# Mutational series of a nanobody against a DUF1840 protein

The target was a DUF1840 domain-containing protein from Burkholderiaceae.

Target sequence: MLVKFHSNATPDVVMLRDLAGYLLGIIGKRIGSRGVILHDEVGTAIDRLETVLKEDERIAYEHGAVYHPLSRTAEPSGMGLQSRALPFLDMLREARRKDADIIWSA

Starting nanobody (VHH), numbered sequentially: QVQLVESGGGLVQAGGSLRLSCAASGSISNIVRMGWYRQAPGKQRELVAAIFFGIYTDFGDFVKGRFTISRGNAKNTVYLQMNSLSVEDTAVYYCAALLLRSPTDANQYWGQGTQVTVSS

Structure prediction before any mutation:
């Protein structure tokens, strides 16, 4: 159930399949058994991810609802979606800075 | 340019069930999430259930396994099956869809809402 993301720009990022599928879906990718985010796609992927996370935060603030149960784990104080997406977003930012691809395998 | 049409609300006895439907139409190719929120009088609107395009579903804490969200065959329709209803579930239920039309343009659209009333 784990998905591993690899780039020459950063250490690997590992996450649960459900979170990976959500984040990849935002940037226009399907999770399949493996895939790639090409270096020239990384900038757009960052824009899409940041934009959706910001809109989700706005919705949660406006309505007072806990927006994302990916932030709600078996632990007492689940992490918000922005916090759980941060390692992946940081990977994208480093990949853009270093003009590197990202690959993943599930 | 996106319309969400809700149906299935109404009056139901406590312990009963209802199935809500929401169909999206218009420029809908960029929907990344659909779901249901509810708002009781004097309360803030709160998440009931959401389905993300992919494999993930999400629920509010109060649901406790009583509700199920699913997608219809048309992929632009979602259903909320509500079981074991109680008076505390009385609210207006809103369908919502989050669209990402460009890398910097995300918007959530709302339906008109459908009243669910649970009588004791």
């Amino acid at each position: 159930m784990l998905v591993k993301f690899h780039s020459n720009a950063t250490p690997d990022v590992v996450m649960l399949r459900d979170l990976a599928g959500y984040l990849l879906g935002i940037i226009g990718k399907r999770i399949g058994s493996r895939g790639v985010i090409l270096h020239d796609e990384v900038g757009t992927a960052i824009d899409r991810l940041e934009t959706v996370l910001k809109e989700d935060e706005r919705i949660a603030y406006e309505h007072g609802a806990v927006y994302h149960p990916l932030s709600r784990t078996a632990e007492p104080s689940g992490m918000g979606l922005q916090s759980r997406a941060l390692p992946f977003l940081d990977m994208l930012r480093e990949a853009r800075r270093k003009d590197a691809d990202i690959i993943w395998s599930a | 340019q996106v319309q969400l049409v809700e149906s299935g609300g109404g009056l139901v006895q406590a312990g009963g069930s209802l199935r809500l439907s929401c169909a999206a139409s218009g420029s809908i190719s960029n929907i990344v999430r659909m779901g249901w929120y509810r708002q009781a009088p004097g309360k803030q609107r709160e998440l009931v259930a959401a389905i993300f395009f992919g494999i993930y579903t999400d629920f509010g804490d109060f649901v406790k396994g009583r509700f199920t969200i699913s997608r219809g065959n048309a992929k632009n329709t979602v259903y909320l099956q509500m079981n074991s209803l109680s008076v505390e579930d009385t609210a207006v239920y809103y369908c919502a869809a989050l669209l990402l039309r460009s890398p910097t343009d995300a918007n959530q659209y709302w339906g008109q809402g459908t009243q669910v009333t649970v009588s004791s």

All structures and binding effects were computed rather than measured, and may be mistaken.

## 1. N107K

N107, in the binder's CDR3, only grazed target E55. The binding prediction for N107K was a gain, and the variant became the template for further mutations. The lysine also made only marginal contact with E55, but the binder shifted, bringing its L98 against target E55 and its L100 against target T51. Attraction to the nearby acidic residues may have encouraged this fit.

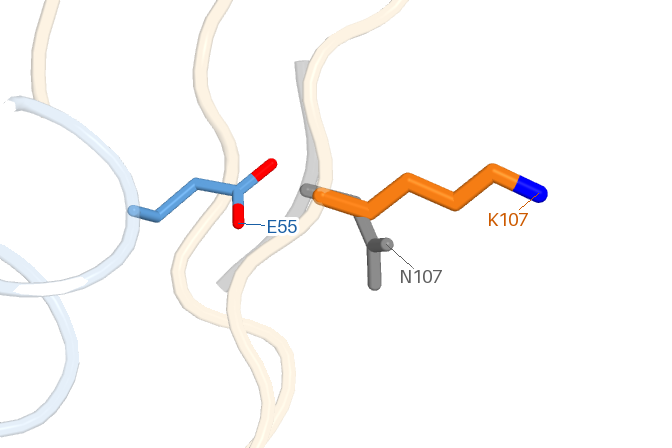
N107K beside target E55, with the old side chain in gray, the new one in orange and target residues in blue. Dashes in these pictures mark polar contacts in a single prediction; a bond that most other predictions lack is treated as absent in the text.

## 2. I55L

I55 in CDR2 rested against target G21. Per the model, I55L probably left recognition of the target intact, and the template was kept. Leucine made the same contact, suggesting that this position tolerated a change in branching.

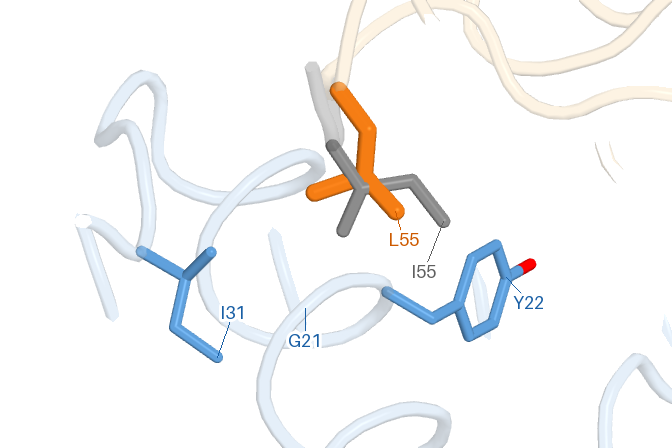
I55L with target G21, Y22 and I31.

## 3. P103Y

P103 in CDR3 lay against target T44 and R48, and its backbone hydrogen-bonded to R48 and T51. When P103Y was made, predicted binding fell steeply. The variant could not be placed reliably on the target. A large aromatic ring probably did not fit where the loop ran so close to the target helix.

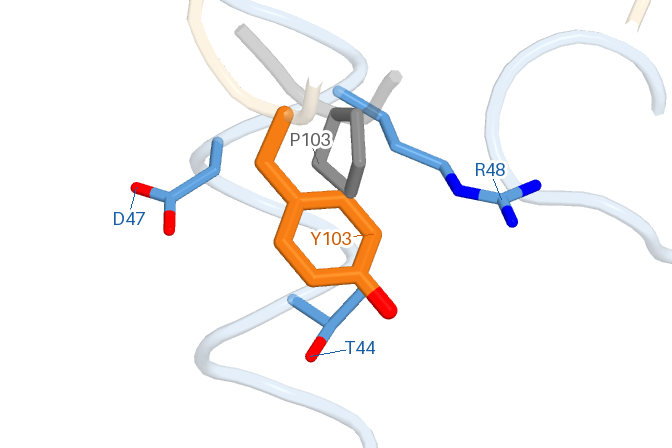
P103Y with target T44, D47 and R48.

## 4. N30S+V32R+P103L

In CDR1, N30 lightly contacted target R48, and V32 brushed target Y22 and V52. Binder P103 met target T44, R48 and T51. According to the structural model, N30S+V32R+P103L greatly decreased binding. No dependable complex emerged. Crowding at position 103 or a long, charged side chain at 32 could have contributed, but the mutations were not separated.

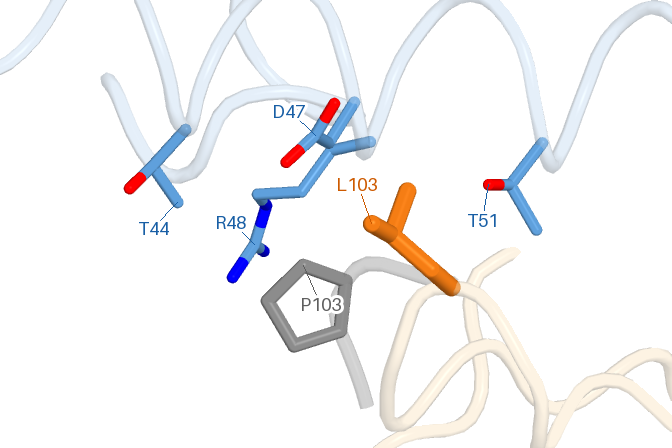
P103L overlaid on the template's pose, with target T44, D47, R48 and T51.

## 5. A106Y

A106 in CDR3 sat against target T51 and E55. The A106Y variant's predicted binding fell far short of the template's. Its placement was uncertain, but a likely explanation was that the space against the helix accommodated a methyl group and had no room for a phenol ring.

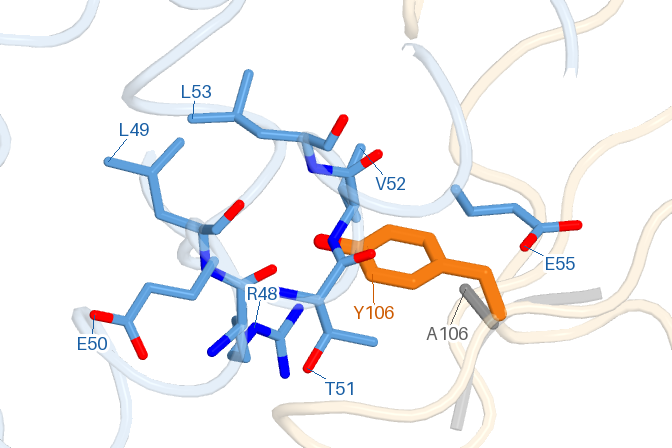
A106Y overlaid on the template's pose, with target residues including T51, V52 and E55.

## 6. F52V+L100Y+D105P

F52 in CDR2 contacted target Y22 and L70. In CDR3, L100 covered target R48, T51 and V52, while D105 skimmed T51. In the calculations, F52V+L100Y+D105P appeared to compromise binding severely. No well-defined binding mode remained. Reduced packing at 52, extra bulk at 100 and a constrained backbone at 105 were all plausible causes.

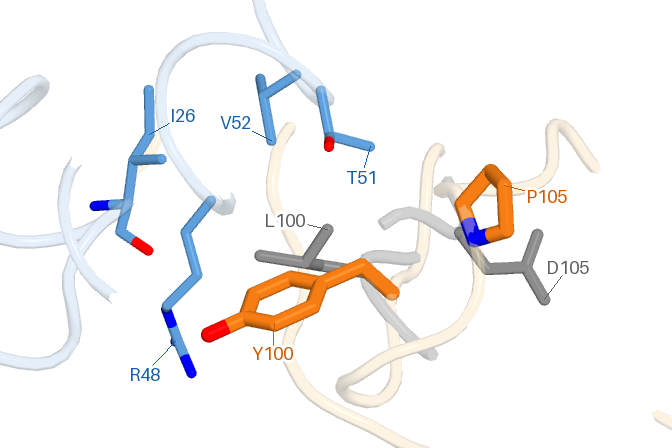
L100Y and D105P overlaid on the template's pose, with target I26, R48, T51 and V52.

## 7. F53Q

F53 in CDR2 had no consistent partner on the target. The computed effect of F53Q was a gain in binding, and it joined N107K in the template. Glutamine packed against target G25. As the binder repositioned, its Y56 reached target G21 and its D58 hydrogen-bonded to the backbone of target L70. A slimmer, flexible side chain may have settled more easily onto the shallow helix surface formed by these glycines.

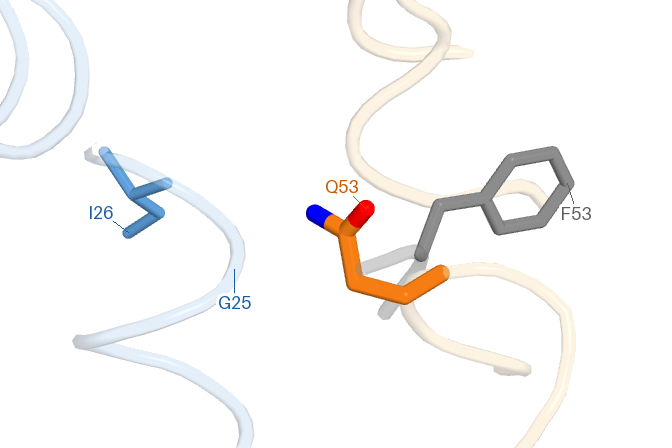
F53Q with target G25 and I26.

## 8. L98I

L98 in CDR3 leaned on target E55. Per the model, L98I probably impaired recognition severely. Isoleucine contacted target E55, D56 and I59, and the binder moved, picking up contacts elsewhere. However, CDR2 lost the packing of F52 on target P69 and of Y56 on target G21, along with the D58 hydrogen bond to target L70. Branching next to the backbone may have levered the binder out of its preferred orientation.

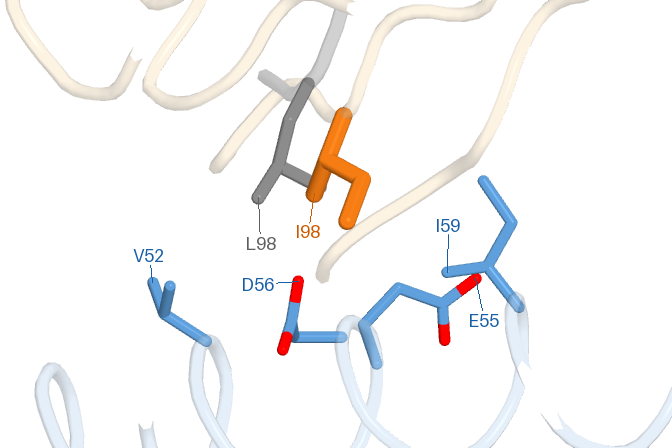
L98I with target V52, E55, D56 and I59.

## 9. F52E

In this template, binder F52 contacted target Y22 and P69. With F52E, modelled binding dropped sharply. The model gave no trustworthy arrangement of the two chains. A carboxylate was probably costly to bury among these rings, and it may also have been repelled by target D56.

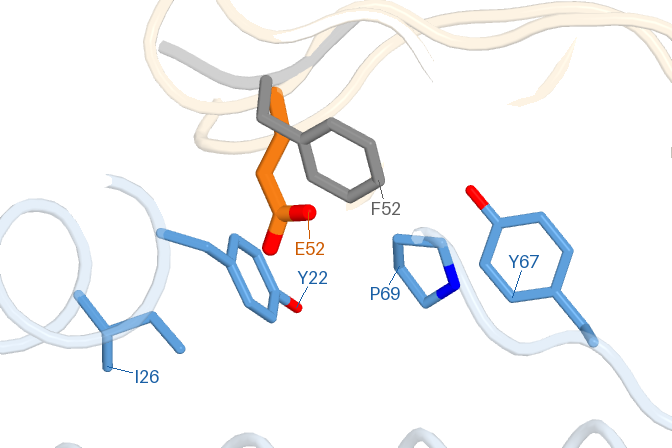
F52E overlaid on the template's pose, with target Y22, I26, Y67 and P69.

## 10. Q108M

Q108 in CDR3 lay against target I59 and formed a hydrogen bond to target E55 through its backbone. According to the structural model, Q108M decreased binding. Methionine retained the I59 contact, but the hydrogen bond disappeared and the binder shifted. Binder Y56 traded target G21 for Y22 and R84, and CDR2 lost its packing on target P69. Because the lost bond involved the main chain, the side chain probably acted indirectly, through loop position.

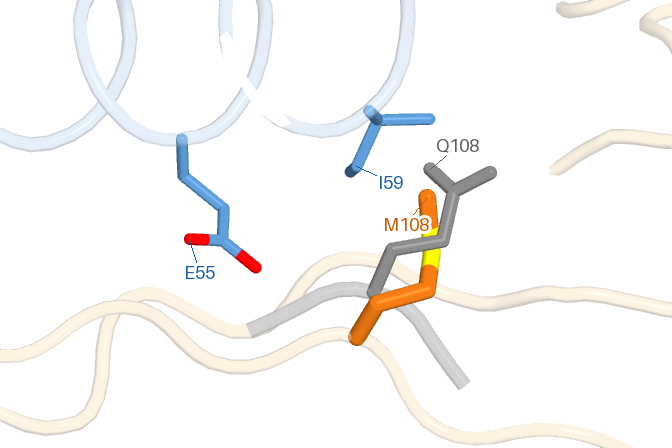
Q108M with target E55 and I59.

## 11. F52R+D58G+A106V

Binder F52 touched target Y22 and P69, while D58, also in CDR2, touched P69 and bonded to the L70 backbone. Binder A106 faced target T51, V52 and E55. In predicted binding, F52R+D58G+A106V underperformed the template by a wide margin. The complex was too uncertain for contacts to be assigned. Removal of the D58 side chain or crowding at 106 could have been responsible, although this step isolated no single mutation.

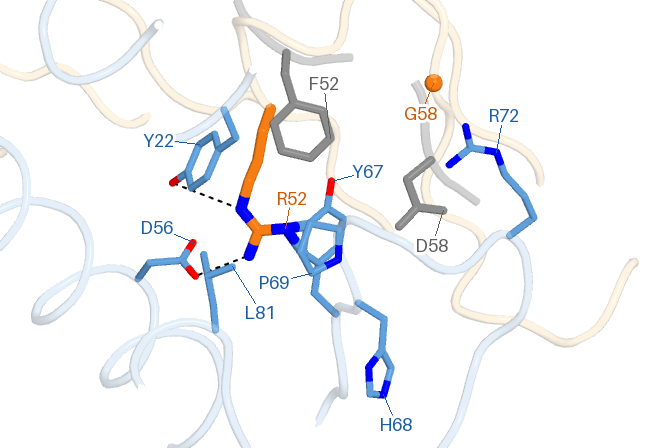
F52R and D58G with target residues including Y22, D56, Y67 and P69.

## 12. I55L+D58Q+L98I

Binder I55 now lacked a stable contact, D58 engaged target P69 and L70, and L98 met target E55. In the calculations, I55L+D58Q+L98I appeared to weaken binding greatly. L55 remained unengaged, Q58 touched target H68 without the bond to L70, and I98 contacted target E55 and I59. L98I alone had caused a large predicted loss and may have sufficed here, leaving the cost of D58Q unknown.

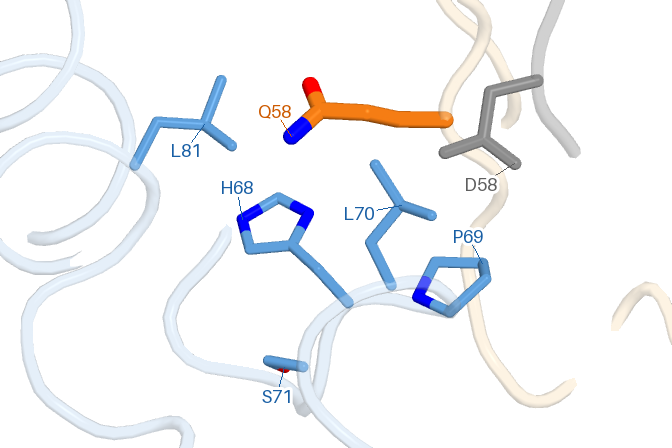
D58Q with target H68, P69, L70, S71 and L81.

## 13. F52R+I55V+T104V

Binder F52 rested on target Y22 and P69, I55 had no regular partner, and T104 in CDR3 touched target D47. The binding prediction for F52R+I55V+T104V was a gain, and all three mutations entered the template. R52 packed against and hydrogen-bonded to target Y22 and formed a salt bridge with target D56. V55 reached target D18, and V104 kept the D47 contact. The binder shifted, and its D58 lost hold of target P69 and L70. The arginine's polar contacts may have compensated, though either valine could also have helped. The result suggested that F52R alone did not explain step 11.

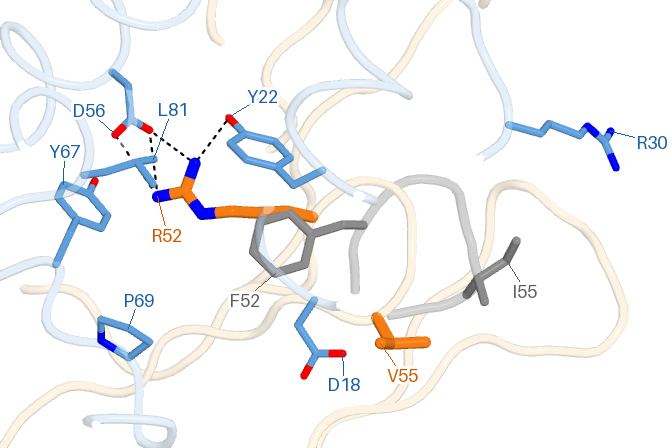
F52R and I55V with target residues including D18, Y22, D56 and Y67.

## 14. R52L

Binder R52 linked target Y22 and D56. Per the model, R52L probably enhanced recognition, and it was carried forward. Leucine gave up the salt bridge and hydrogen bond but nestled among target Y22, Y67 and L70. Binder R33 gained a hydrogen bond to Y22, and binder V32 moved onto target Y22 and I26. This largely hydrophobic site apparently suited a compact nonpolar group better than a charge that had to shed water.

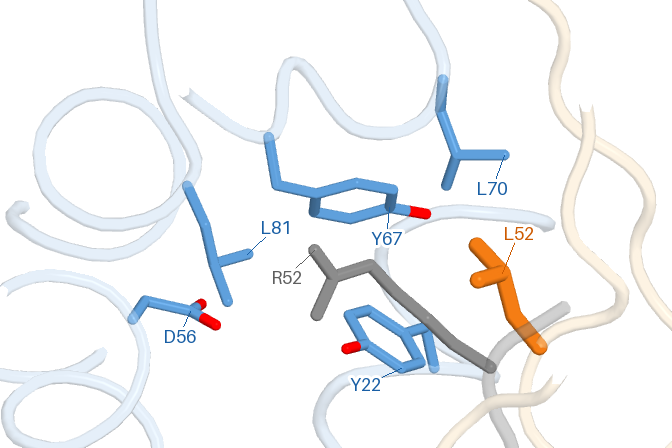
R52L with target Y22, D56, Y67, L70 and L81.

## 15. L52Y

Binder L52 was bordered by target Y22, Y67 and L70. When L52Y was introduced, predicted binding went down markedly. Tyrosine touched target Y22 and P69, and the contacts just gained by binder V32 and R33 were lost. The longer, rigid side chain probably fitted the site poorly and disturbed its CDR1 neighbors.

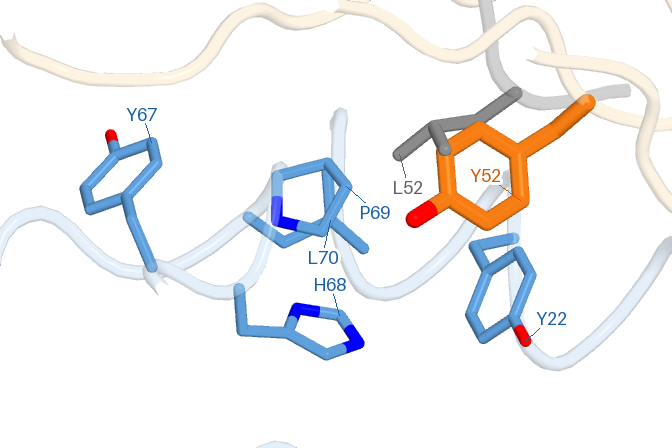
L52Y with target Y22, Y67, H68, P69 and L70.

## 16. Y56D

Y56 in CDR2 lay over target D18 and G21. According to the structural model, Y56D strongly decreased binding. No credible docking was obtained. Aspartate probably failed to cover the flat surface at G21, and it would have placed a negative charge beside D18.

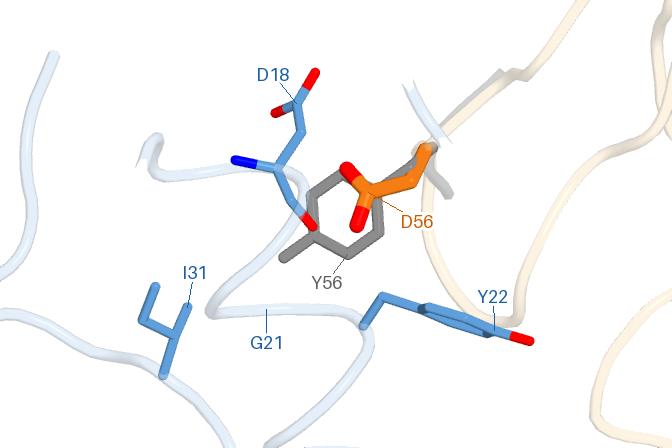
Y56D overlaid on the template's pose, with target D18, G21, Y22 and I31.

## 17. P103D

Binder P103 contacted target T44 and R48, with a backbone hydrogen bond to T51. The P103D variant's predicted binding paralleled that of the template, which was retained. Aspartate preserved the packing and formed both a salt bridge and a main-chain hydrogen bond with target R48. These gains may have been offset by loss of the T51 bond and of binder L100's contacts with target T51 and V52.

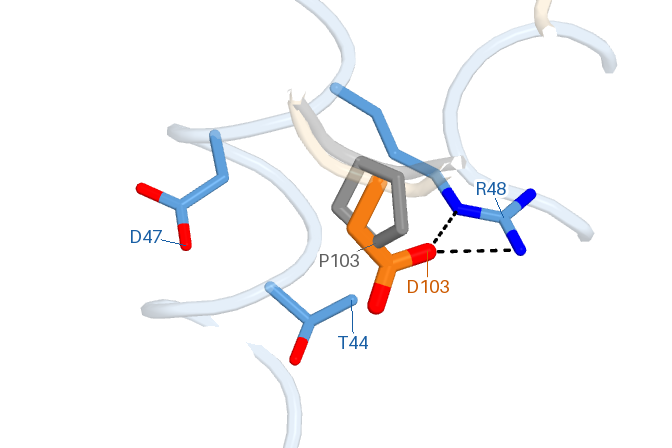
P103D with target T44, D47 and R48.

## 18. L98K

Binder L98 now packed against target V52 and E55. In the calculations, L98K appeared to compromise binding badly. The variant had no reliable position on the target. Although target E55 and D56 offered opposite charges nearby, the site seemed to depend on leucine's shape and nonpolar surface, consistent with step 8.

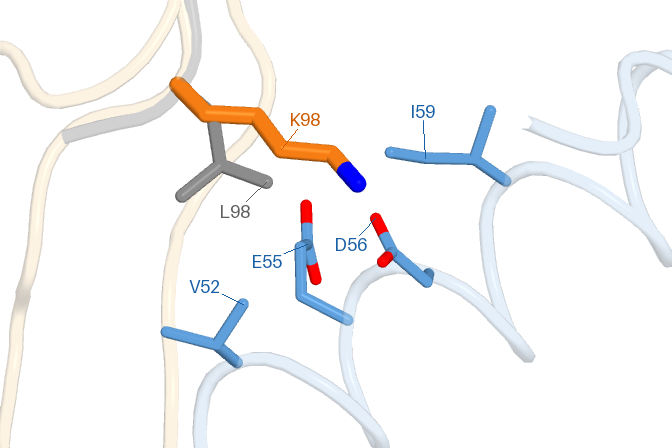
L98K overlaid on the template's pose, with target V52, E55, D56 and I59.

## 19. D58V

Binder D58 sat against target P69 and L70 and hydrogen-bonded to Y67 and the L70 backbone. The predicted effect of D58V on binding was a loss. Of these contacts, valine kept only P69. A side chain unable to accept hydrogen bonds presumably held this target loop less well.

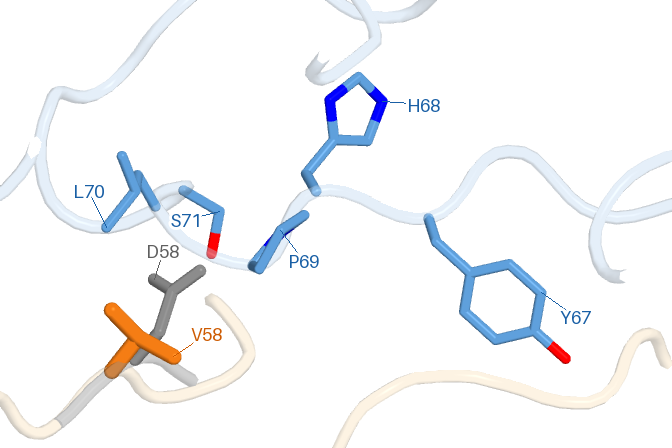
D58V with target Y67, H68, P69, L70 and S71.

## Final design and target preferences

The best design came from step 14 and carried F52L+F53Q+I55V+T104V+N107K. It was predicted to bind far better than the starting nanobody, and its interface was modelled with confidence.

Final sequence: QVQLVESGGGLVQAGGSLRLSCAASGSISNIVRMGWYRQAPGKQRELVAAILQGVYTDFGDFVKGRFTISRGNAKNTVYLQMNSLSVEDTAVYYCAALLLRSPVDAKQYWGQGTQVTVSS

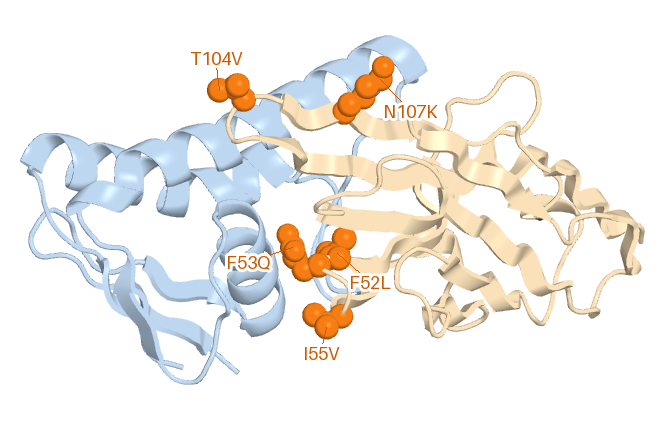
The final complex, with the target in pale blue, the binder in pale orange and side chains that differ from the start as orange spheres.

In CDR2, the predictions favored a compact hydrophobic residue, leucine, at position 52 against target Y22, Y67 and L70. They also favored glutamine over phenylalanine at 53, tyrosine at 56 over target D18 and G21, and a hydrogen-bonding aspartate at 58 beside the target loop.

In CDR3, they favored a close fit along the target helix from T44 to I59, with leucine at 98, a small alanine at 106, lysine at 107 and glutamine at 108. Position 103 accepted proline or aspartate. Binder L100 also lined this helix but was never changed alone. Binder R33, paired with target D56, and the framework contacts made by Y37, Q44, R45, L47 and W110 completed the interface and went untested.

The predictions disfavored tyrosine at 52, 103 or 106, acidic residues at 52 or 56, isoleucine or lysine at 98 and, less strongly, valine at 58 or methionine at 108. Overall, they rewarded side chains that matched the available space more consistently than added contacts or opposite charges.